Interviewer: The target is the VapC9 PIN-like domain-containing protein from Candidatus Micrarchaeota: MLEAVLDTNFLMLAHQFHVDIFGELRELLGGYKAVTCEGVIRELQRLSLEKGDDSAAARYALKMLKMREVEVKSNAGEVDEWILEYCAKKGAVACTVDKELVEKLKKEGVRVVVLRGKSRLQLA

The starting nanobody, numbered sequentially along its chain, is: QVQLVESGGGLVQVGGSLRLSCVVSGSDFDLANVGWYRQAPGKRREMVADISFLDKIKYAGSVKGRFTISRDNAKKTSYLQMNNVKPEDTGVYYCRLTRGRPYWGQGTQVTVSS

The predicted pose of the binder on its target:
Amino acid sequence: MLEAVLDTNFLMLAHQFHVDIFGELRELLGGYKAVTCEGVIRELQRLSLEKGDDSAAARYALKMLKMREVEVKSNAGEVDEWILEYCAKKGAVACTVDKELVEKLKKEGVRVVVLRGKSRLQLA
Amino acid sequence: QVQLVESGGGLVQVGGSLRLSCVVSGSDFDLANVGWYRQAPGKRREMVADISFLDKIKYAGSVKGRFTISRDNAKKTSYLQMNNVKPEDTGVYYCRLTRGRPYWGQGTQVTVSS
């Protein structure tokens, strides 16, 4: 089954822009399995302790991960490097809005889902 | 401020059972990971069991099959059920909560007697 790997900032889009990222991913990809890593969880947990809009978005993202039963993989190194290696090795789709990571992923031949127009997910 | 209070430690016979509790005060217990660590005299503190906010559980090999970690988010409490205890299970047991950073309890002593 196709895997879609969710980055920290991508998960926060749901609250920030009122986007149903899981529904949009289903429309775009069809059948898929949502995946993230422990490093993304730690980042969201840290952001959830801060004040302001990022904290609210992070808390919402954590609740979504639980509700949707997103699979969480162990990662030993940095999140960005894990995403690159995992997606390249597994043929997974990467979901991120970090322009630098998008460029690295495209160089590796990894398909990338990004947010367009504050409301729609597209392949980059 | 986050506080963790462990309880339920004490003396237990080899082969016996004991249940530890960790009550957490503070917001968002349900968004945190919670775990149990132990430290015997002269040894490093070691992980015993961990349960993530997604209810994913991990055990140290030495306790797998004998210990069970659980959490009750409504009560902001984690439990460690210790069954078939062995002398090597003796030590101070610490609750650990992580949400971006670690928080530790004061510890509760468990002593396994023959």
């Amino acid at each position: 089954m196709l895997e879609a790997v969710l980055d920290t900032n991508f998960l926060m889009l749901a609250h920030q822009f009122h986007v149903d990222i899981f529904g949009e991913l289903r429309e775009l990809l069809g059948g898929y399995k949502a995946v993230t890593c422990e490093g993304v969880i730690r980042e969201l947990q840290r952001l959830s302790l801060e004040k302001g809009d990022d904290s609210a978005a992070a808390r919402y993202a954590l609740k979504m991960l639980k509700m949707r039963e997103v699979e969480v993989k162990s990662n030993a190194g940095e999140v960005d490097e894990w995403i690159l290696e995992y997606c390249a090795k597994k043929g997974a789709v990467a979901c991120t809005v970090d322009k630098e990571l998008v460029e690295k992923l495209k160089k590796e031949g990894v398909r990338v889902v990004v947010l367009r127009g504050k409301s729609r997910l597209q392949l980059a | 401020q986050v506080q963790l209070v462990e309880s339920g430690g004490g003396l237990v016979q080899v082969g016996g059972s004991l249940r530890l509790s960790c009550v957490v005060s503070g917001s968002d217990f349900d968004l945190a990971n919670v775990g149990w660590y132990r430290q015997a005299p002269g040894k490093r503190r070691e992980m015993v069991a961990d349960i993530s906010f997604l209810d994913k559980i991990k055990y140290a090999g030495s306790v797998k099959g004998r210990f069970t970690i659980s959490r009750d988010n409504a009560k902001k409490t984690s439990y460690l059920q210790m069954n078939n205890v062995k002398p090597e299970d003796t030590g101070v047991y610490y609750c650990r909560l992580t949400r971006g950073r670690p928080y530790w309890g004061q510890g509760t002593q468990v002593t396994v007697s023959s």

Designer: All structures and changes in binding discussed here are computational predictions rather than observations.

Interviewer: What happens when the first step gives the binder L31I, D55T, R99K and Y103L?

Designer: It ranks far worse, with no reliable placement on the target. In the starting design, binder L31 lies against target R59, L62 and K63, and its backbone hydrogen-bonds to Q45. Binder D55 forms a salt bridge with target K66, while binder R99 rests on target Q45 and L49 and hydrogen-bonds to S48. Threonine cannot supply aspartate's charge, but with four substitutions no single cause stands out.

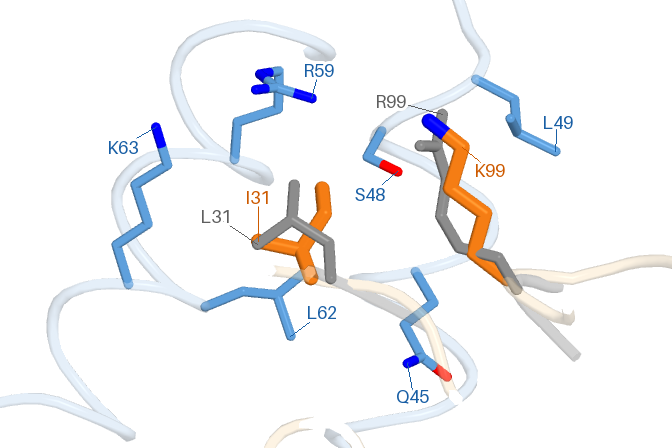
Binder L31I and R99K near target Q45, S48, L49 and L62, with old side chains gray, new ones orange and target residues blue. The close-ups each come from a single predicted structure, whose polar contacts are dashed; the description keeps to bonds found in a majority of the models.

Interviewer: Back on the starting design, what about L31F, V34L and L54N?

Designer: The combination ranks worse. Binder F31 keeps the leucine's partners, N54 touches target K66 as L54 does, and position 34 has no steady target contact either way. The contacts don't explain the decline.

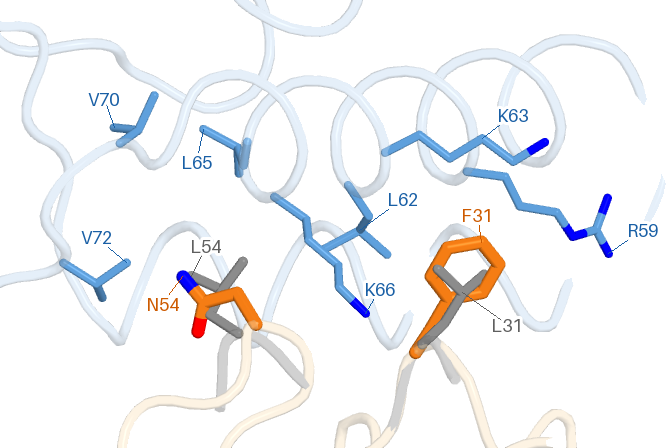
Binder L31F and L54N beside target R59, L62, K63 and K66.

Interviewer: And D28Y, N33Y and L54I?

Designer: They are predicted to be very damaging, leaving the binding arrangement uncertain. Binder D28 and N33 only graze target R59 and Q45, respectively. Two bulky tyrosines might crowd those spots, though the branched isoleucine could also fit poorly against target K66.

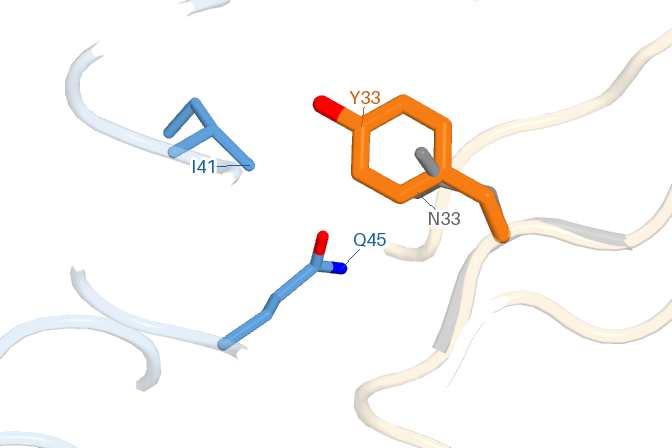
Binder N33Y near target I41 and Q45, with the variant laid onto the earlier design's pose.

Interviewer: How does F53L fare with T98L, R99N and G100P?

Designer: That variant ranks far worse and has no dependable pose. The binder's F53, in CDR2, sits against target I41 and L62, two hydrophobic helix residues, and its backbone hydrogen-bonds to K66. Leucine offers less surface to cover them. The other three substitutions alter CDR3 beside target Q45 and may matter as much.

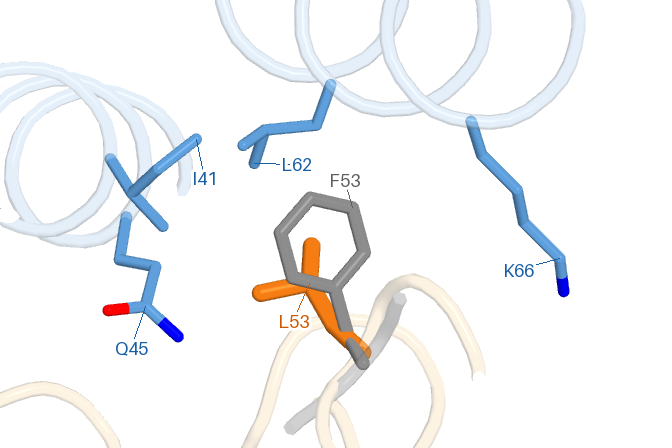
Binder F53L among target I41, Q45, L62 and K66.

Interviewer: Suppose the step is just L54N and T98V?

Designer: The pair ranks worse. Binder position 54 still touches target K66, and position 98 still only brushes Q45. Binder D28 even gains a salt bridge with target R59, so the contacts leave this result unexplained.

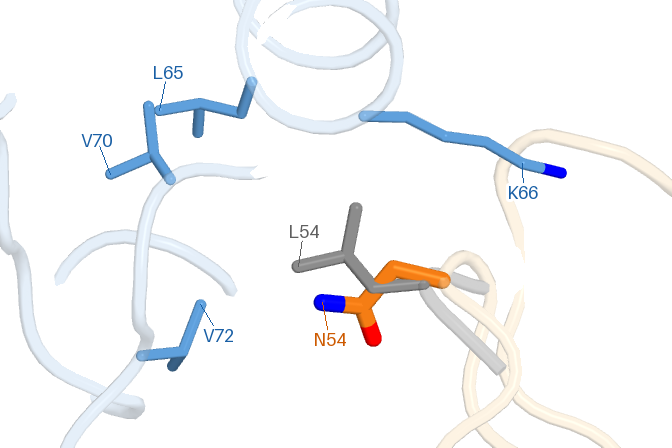
Binder L54N near target L65, K66, V70 and V72.

Interviewer: What comes of N33V, L54I, D55G and Y103F?

Designer: Heavy damage is predicted, and the complex cannot be modelled with confidence. Glycine removes the binder's D55 carboxylate opposite target K66, while the neighboring leucine changes shape. That is a plausible cause, as binder N33 and Y103 hardly reach the target, but it isn't isolated.

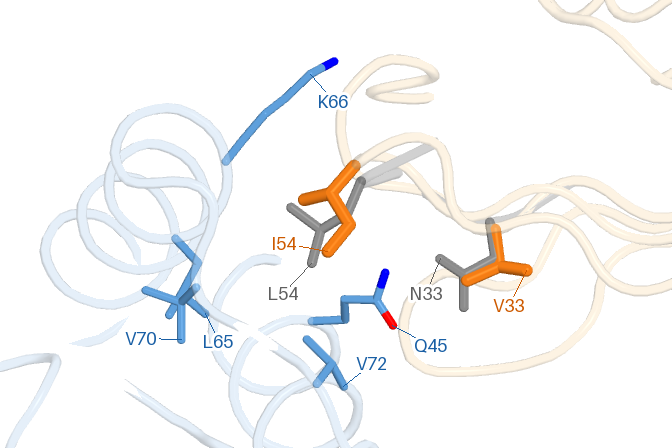
Binder L54I and N33V, laid onto the earlier design's pose, near target Q45, K66 and V70.

Interviewer: And N33S, D55N and R99V?

Designer: This step ranks worse, again without a trustworthy pose. Asparagine resembles aspartate but lacks the charge for a salt bridge to target K66. Valine is short, and its side chain cannot make arginine's hydrogen bond to target S48. Either loss could contribute.

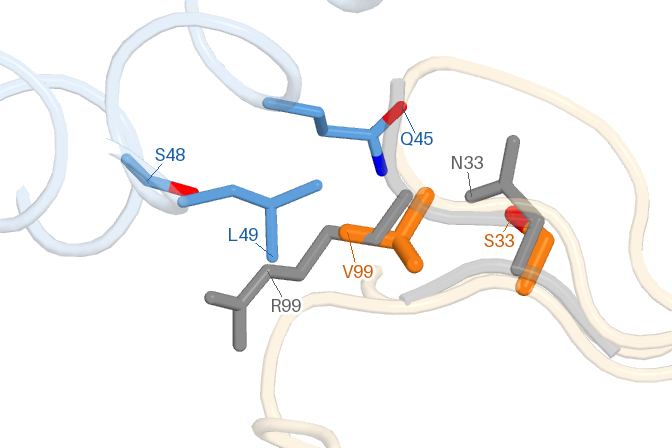
Binder R99V and N33S near target Q45, S48 and L49.

Interviewer: What about F53W with G100P?

Designer: Together they rank far worse, and their placement is unresolved. Tryptophan may be too large for the spot by target I41 and L62. Binder G100 lies lightly against the target helix carrying R42, Q45 and R46, where proline would restrict the loop's backbone and remove its amide hydrogen.

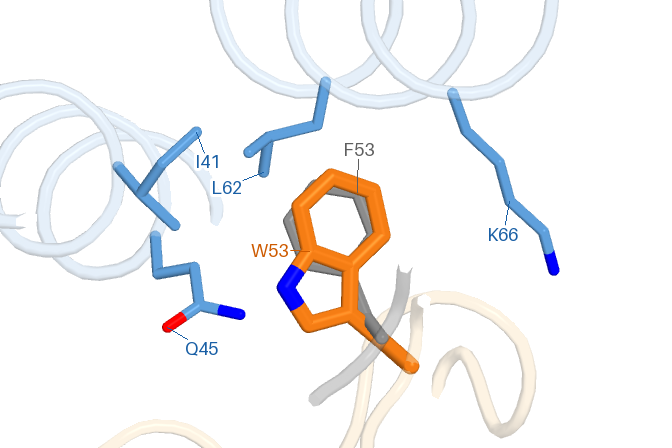
Binder F53W beside target I41, Q45, L62 and K66.

Interviewer: Next, L31M, F53Y, L54P and D55A?

Designer: The set is predicted to be severely damaging, with no clear way of sitting on the target. Three consecutive binder residues that contact target K66 change at once. Proline may distort that loop, and alanine cannot form the salt bridge.

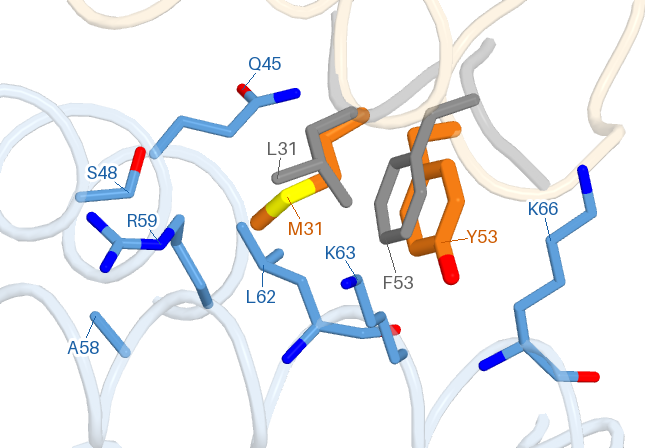
Binder L31M and F53Y near target R59, L62, K63 and K66, with the variant laid onto the earlier design's pose.

Interviewer: How about A32T, F53Y, D55Y and G100Q?

Designer: They rank far worse, with no convincing pose. Tyrosine at binder position 53 could bring a hydroxyl into hydrophobic surroundings, and at 55 it removes the negative charge. The starting sequence remains the working design.

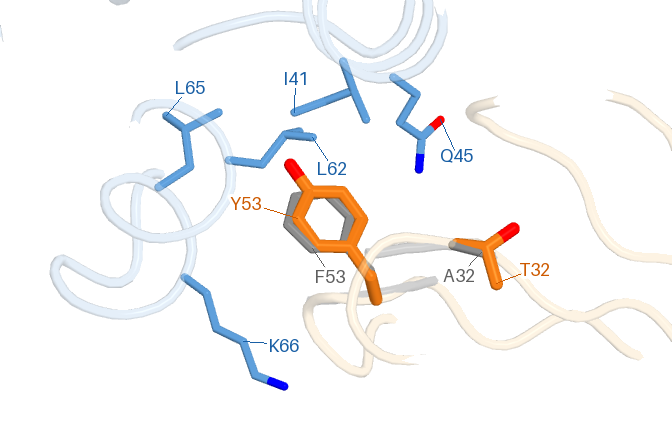
Binder F53Y and A32T, laid onto the earlier design's pose, near target I41, Q45 and L62.

Interviewer: What do D30E, L54N, R99F and G100A do?

Designer: They rank better and become the working design. Binder F99 loses arginine's hydrogen bond to target S48 but keeps the contacts with Q45 and L49, which plausibly suit a flat, hydrophobic ring. Binder A100 now rests against target Q45 and R46, where glycine only skims, and its backbone hydrogen-bonds to Q45.

Binder N54 adds a hydrogen bond to the backbone of target V70, and E30 just reaches K66. Elsewhere, binder D28 pairs with target R59, and binder F53 gains contact with target L65. The credit can't be divided, and since L54N also appears in two lower-ranking variants, its value is unclear.

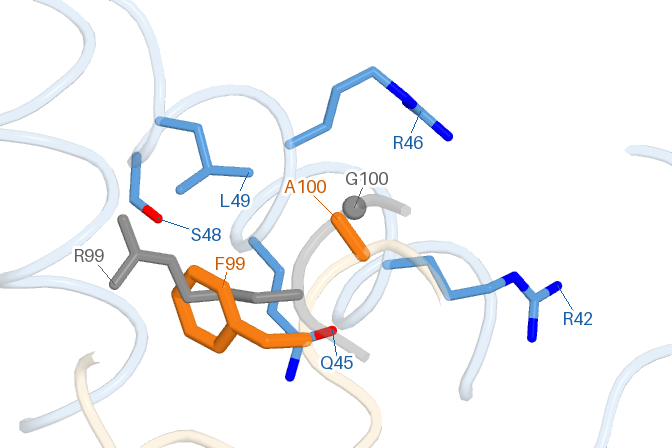
Binder R99F and G100A beside target R42, Q45, R46, S48 and L49.

Interviewer: From that working design, what about D28Y, F53I and N54I?

Designer: The variant ranks far worse and can't be placed reliably. It gives up the binder's charge opposite target R59, the ring against I41, L65 and K66, and the polar side chain near V70. Any of these might be responsible.

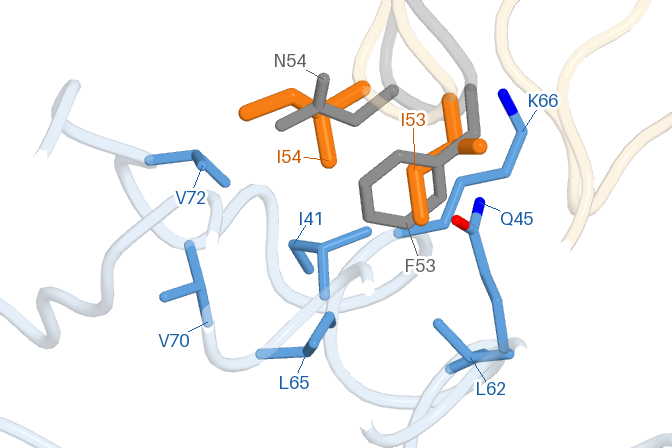
Binder F53I and N54I among target I41, L65, K66 and V70.

Interviewer: And F53V, N54F, D55G and F99G?

Designer: These are predicted to be highly damaging, and the pose is uncertain. Valine and glycine strip bulk from two binder positions that cover hydrophobic target residues, I41 and L65 for one and L49 for the other. The acid facing target K66 goes too.

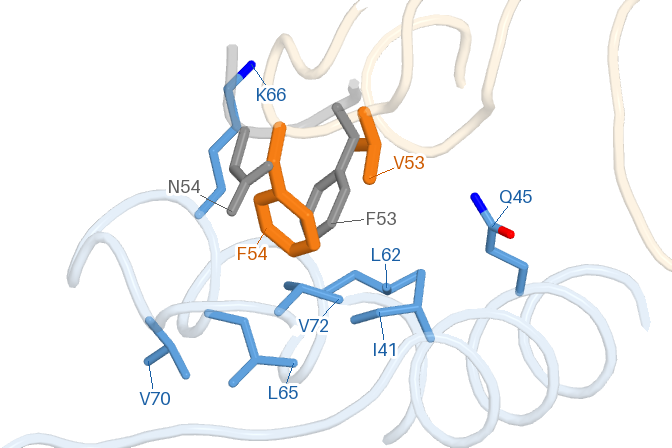
Binder N54F and F53V near target I41, L65, K66 and V72.

Interviewer: What is the result of D28R, F53W, D55G and F99L?

Designer: It ranks far worse, with no credible arrangement. Both binder acids that pair with target R59 and K66 are gone, and arginine at 28 would face a like charge. The two replaced phenylalanines may add to the problem.

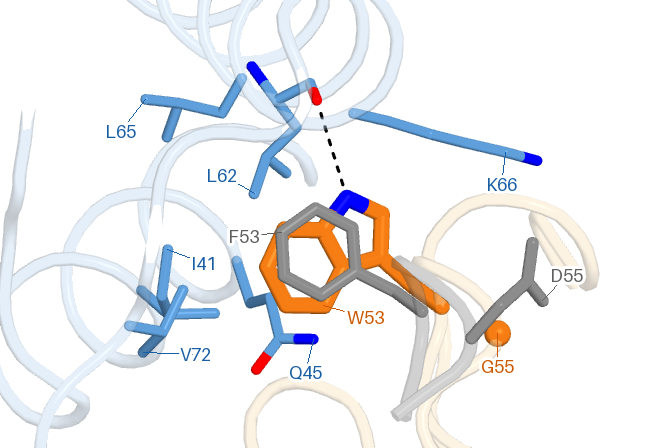
Binder F53W and D55G near target I41, L62, L65 and K66.

Interviewer: And D28R with L31P?

Designer: Great damage is predicted, and no firm pose emerges. Besides the possible repulsion from target R59, proline could bend CDR1 where binder L31 hydrogen-bonds through its backbone to target Q45 and leans on L62 and K63.

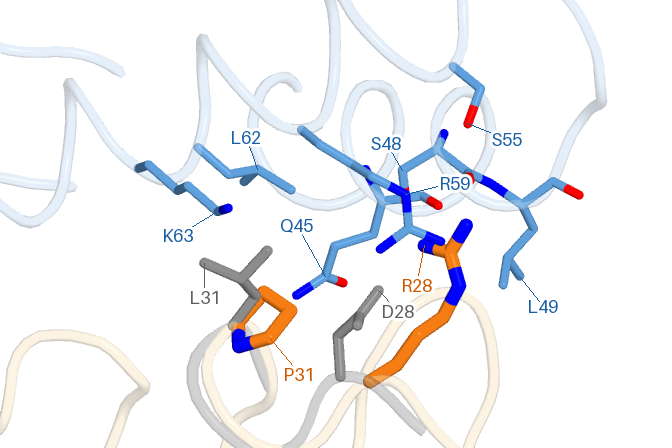
Binder L31P and D28R, laid onto the earlier design's pose, near target Q45, R59, L62 and K63.

Interviewer: How does V34L do with F99Y?

Designer: The pair is predicted to be advantageous and is carried forward. Binder Y99 keeps a ring against target Q45 and L49 and restores a hydrogen bond to S48, presumably through its hydroxyl. Binder N54 loses its contact with target K66. Tyrosine is the likelier source of the gain, since binder L34 has no steady target contact, but an indirect effect remains possible.

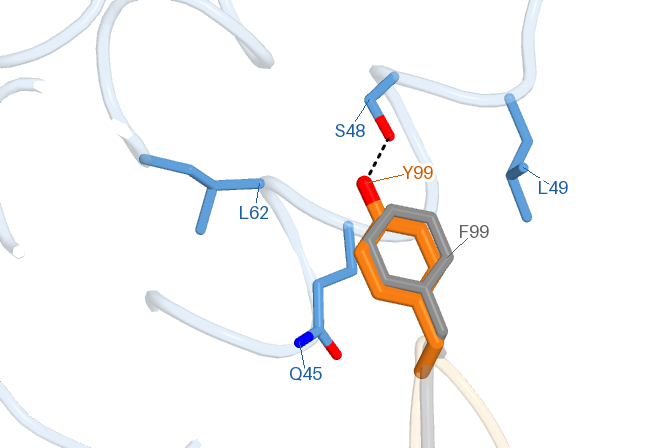
Binder F99Y beside target Q45, S48, L49 and L62.

Interviewer: What about adding N33S, R101E and P102D?

Designer: That ranks better and becomes the working design. None of the three original binder residues contacts the target steadily. Now D102 forms a salt bridge with target R42 and E101 grazes it, while S33 stays clear. A more negative CDR3 plausibly suits this arginine-bearing helix, though no substitution is isolated. Binder A100 also gains a backbone hydrogen bond to target R42, and binder F53 regains target L62, while binder N54 loses its bond to target V70.

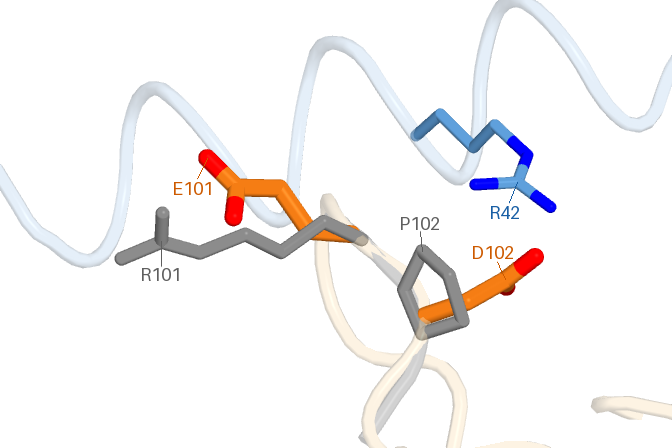
Binder P102D and R101E near target R42.

Interviewer: Which design is best overall?

Designer: This last one, which ranks far better than the start and has a confidently predicted interface. It carries D30E, N33S, V34L, L54N, R99Y, G100A, R101E and P102D, giving: QVQLVESGGGLVQVGGSLRLSCVVSGSDFELASLGWYRQAPGKRREMVADISFNDKIKYAGSVKGRFTISRDNAKKTSYLQMNNVKPEDTGVYYCRLTYAEDYWGQGTQVTVSS

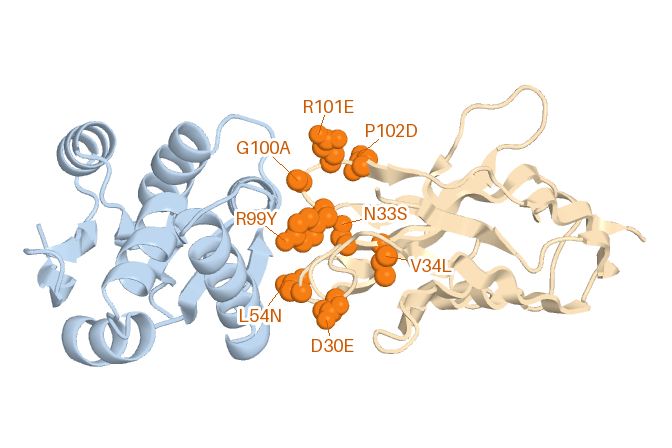
The whole final complex, with the target pale blue, the binder pale orange and side chains that differ from the start as orange spheres.

Interviewer: So what does this target want from a binder?

Designer: The predictions favor hydrophobic contacts along its helices, bordered by acids. On the binder, that means leucine at 31 against target L62 and K63, and phenylalanine at 53 against target I41, L62 and K66. Position 99 suits tyrosine, which covers target Q45, L49 and L62 while hydrogen-bonding to S48. A small alanine at 100 fits against target Q45 and R46, with backbone bonds to R42 and Q45. Aspartates at binder 28, 55 and 102 meet target R59, K66 and R42, respectively. Binder N54 ends up against target V72, with a less certain role, and the framework's R71 remains a like charge close to target K66.

The predictions argue against removing the acids at binder 28 or 55, replacing L31 or F53, or putting proline at 31, 54 or 100. Every such variant ranks lower, but each carries several substitutions, so these warnings are inferences.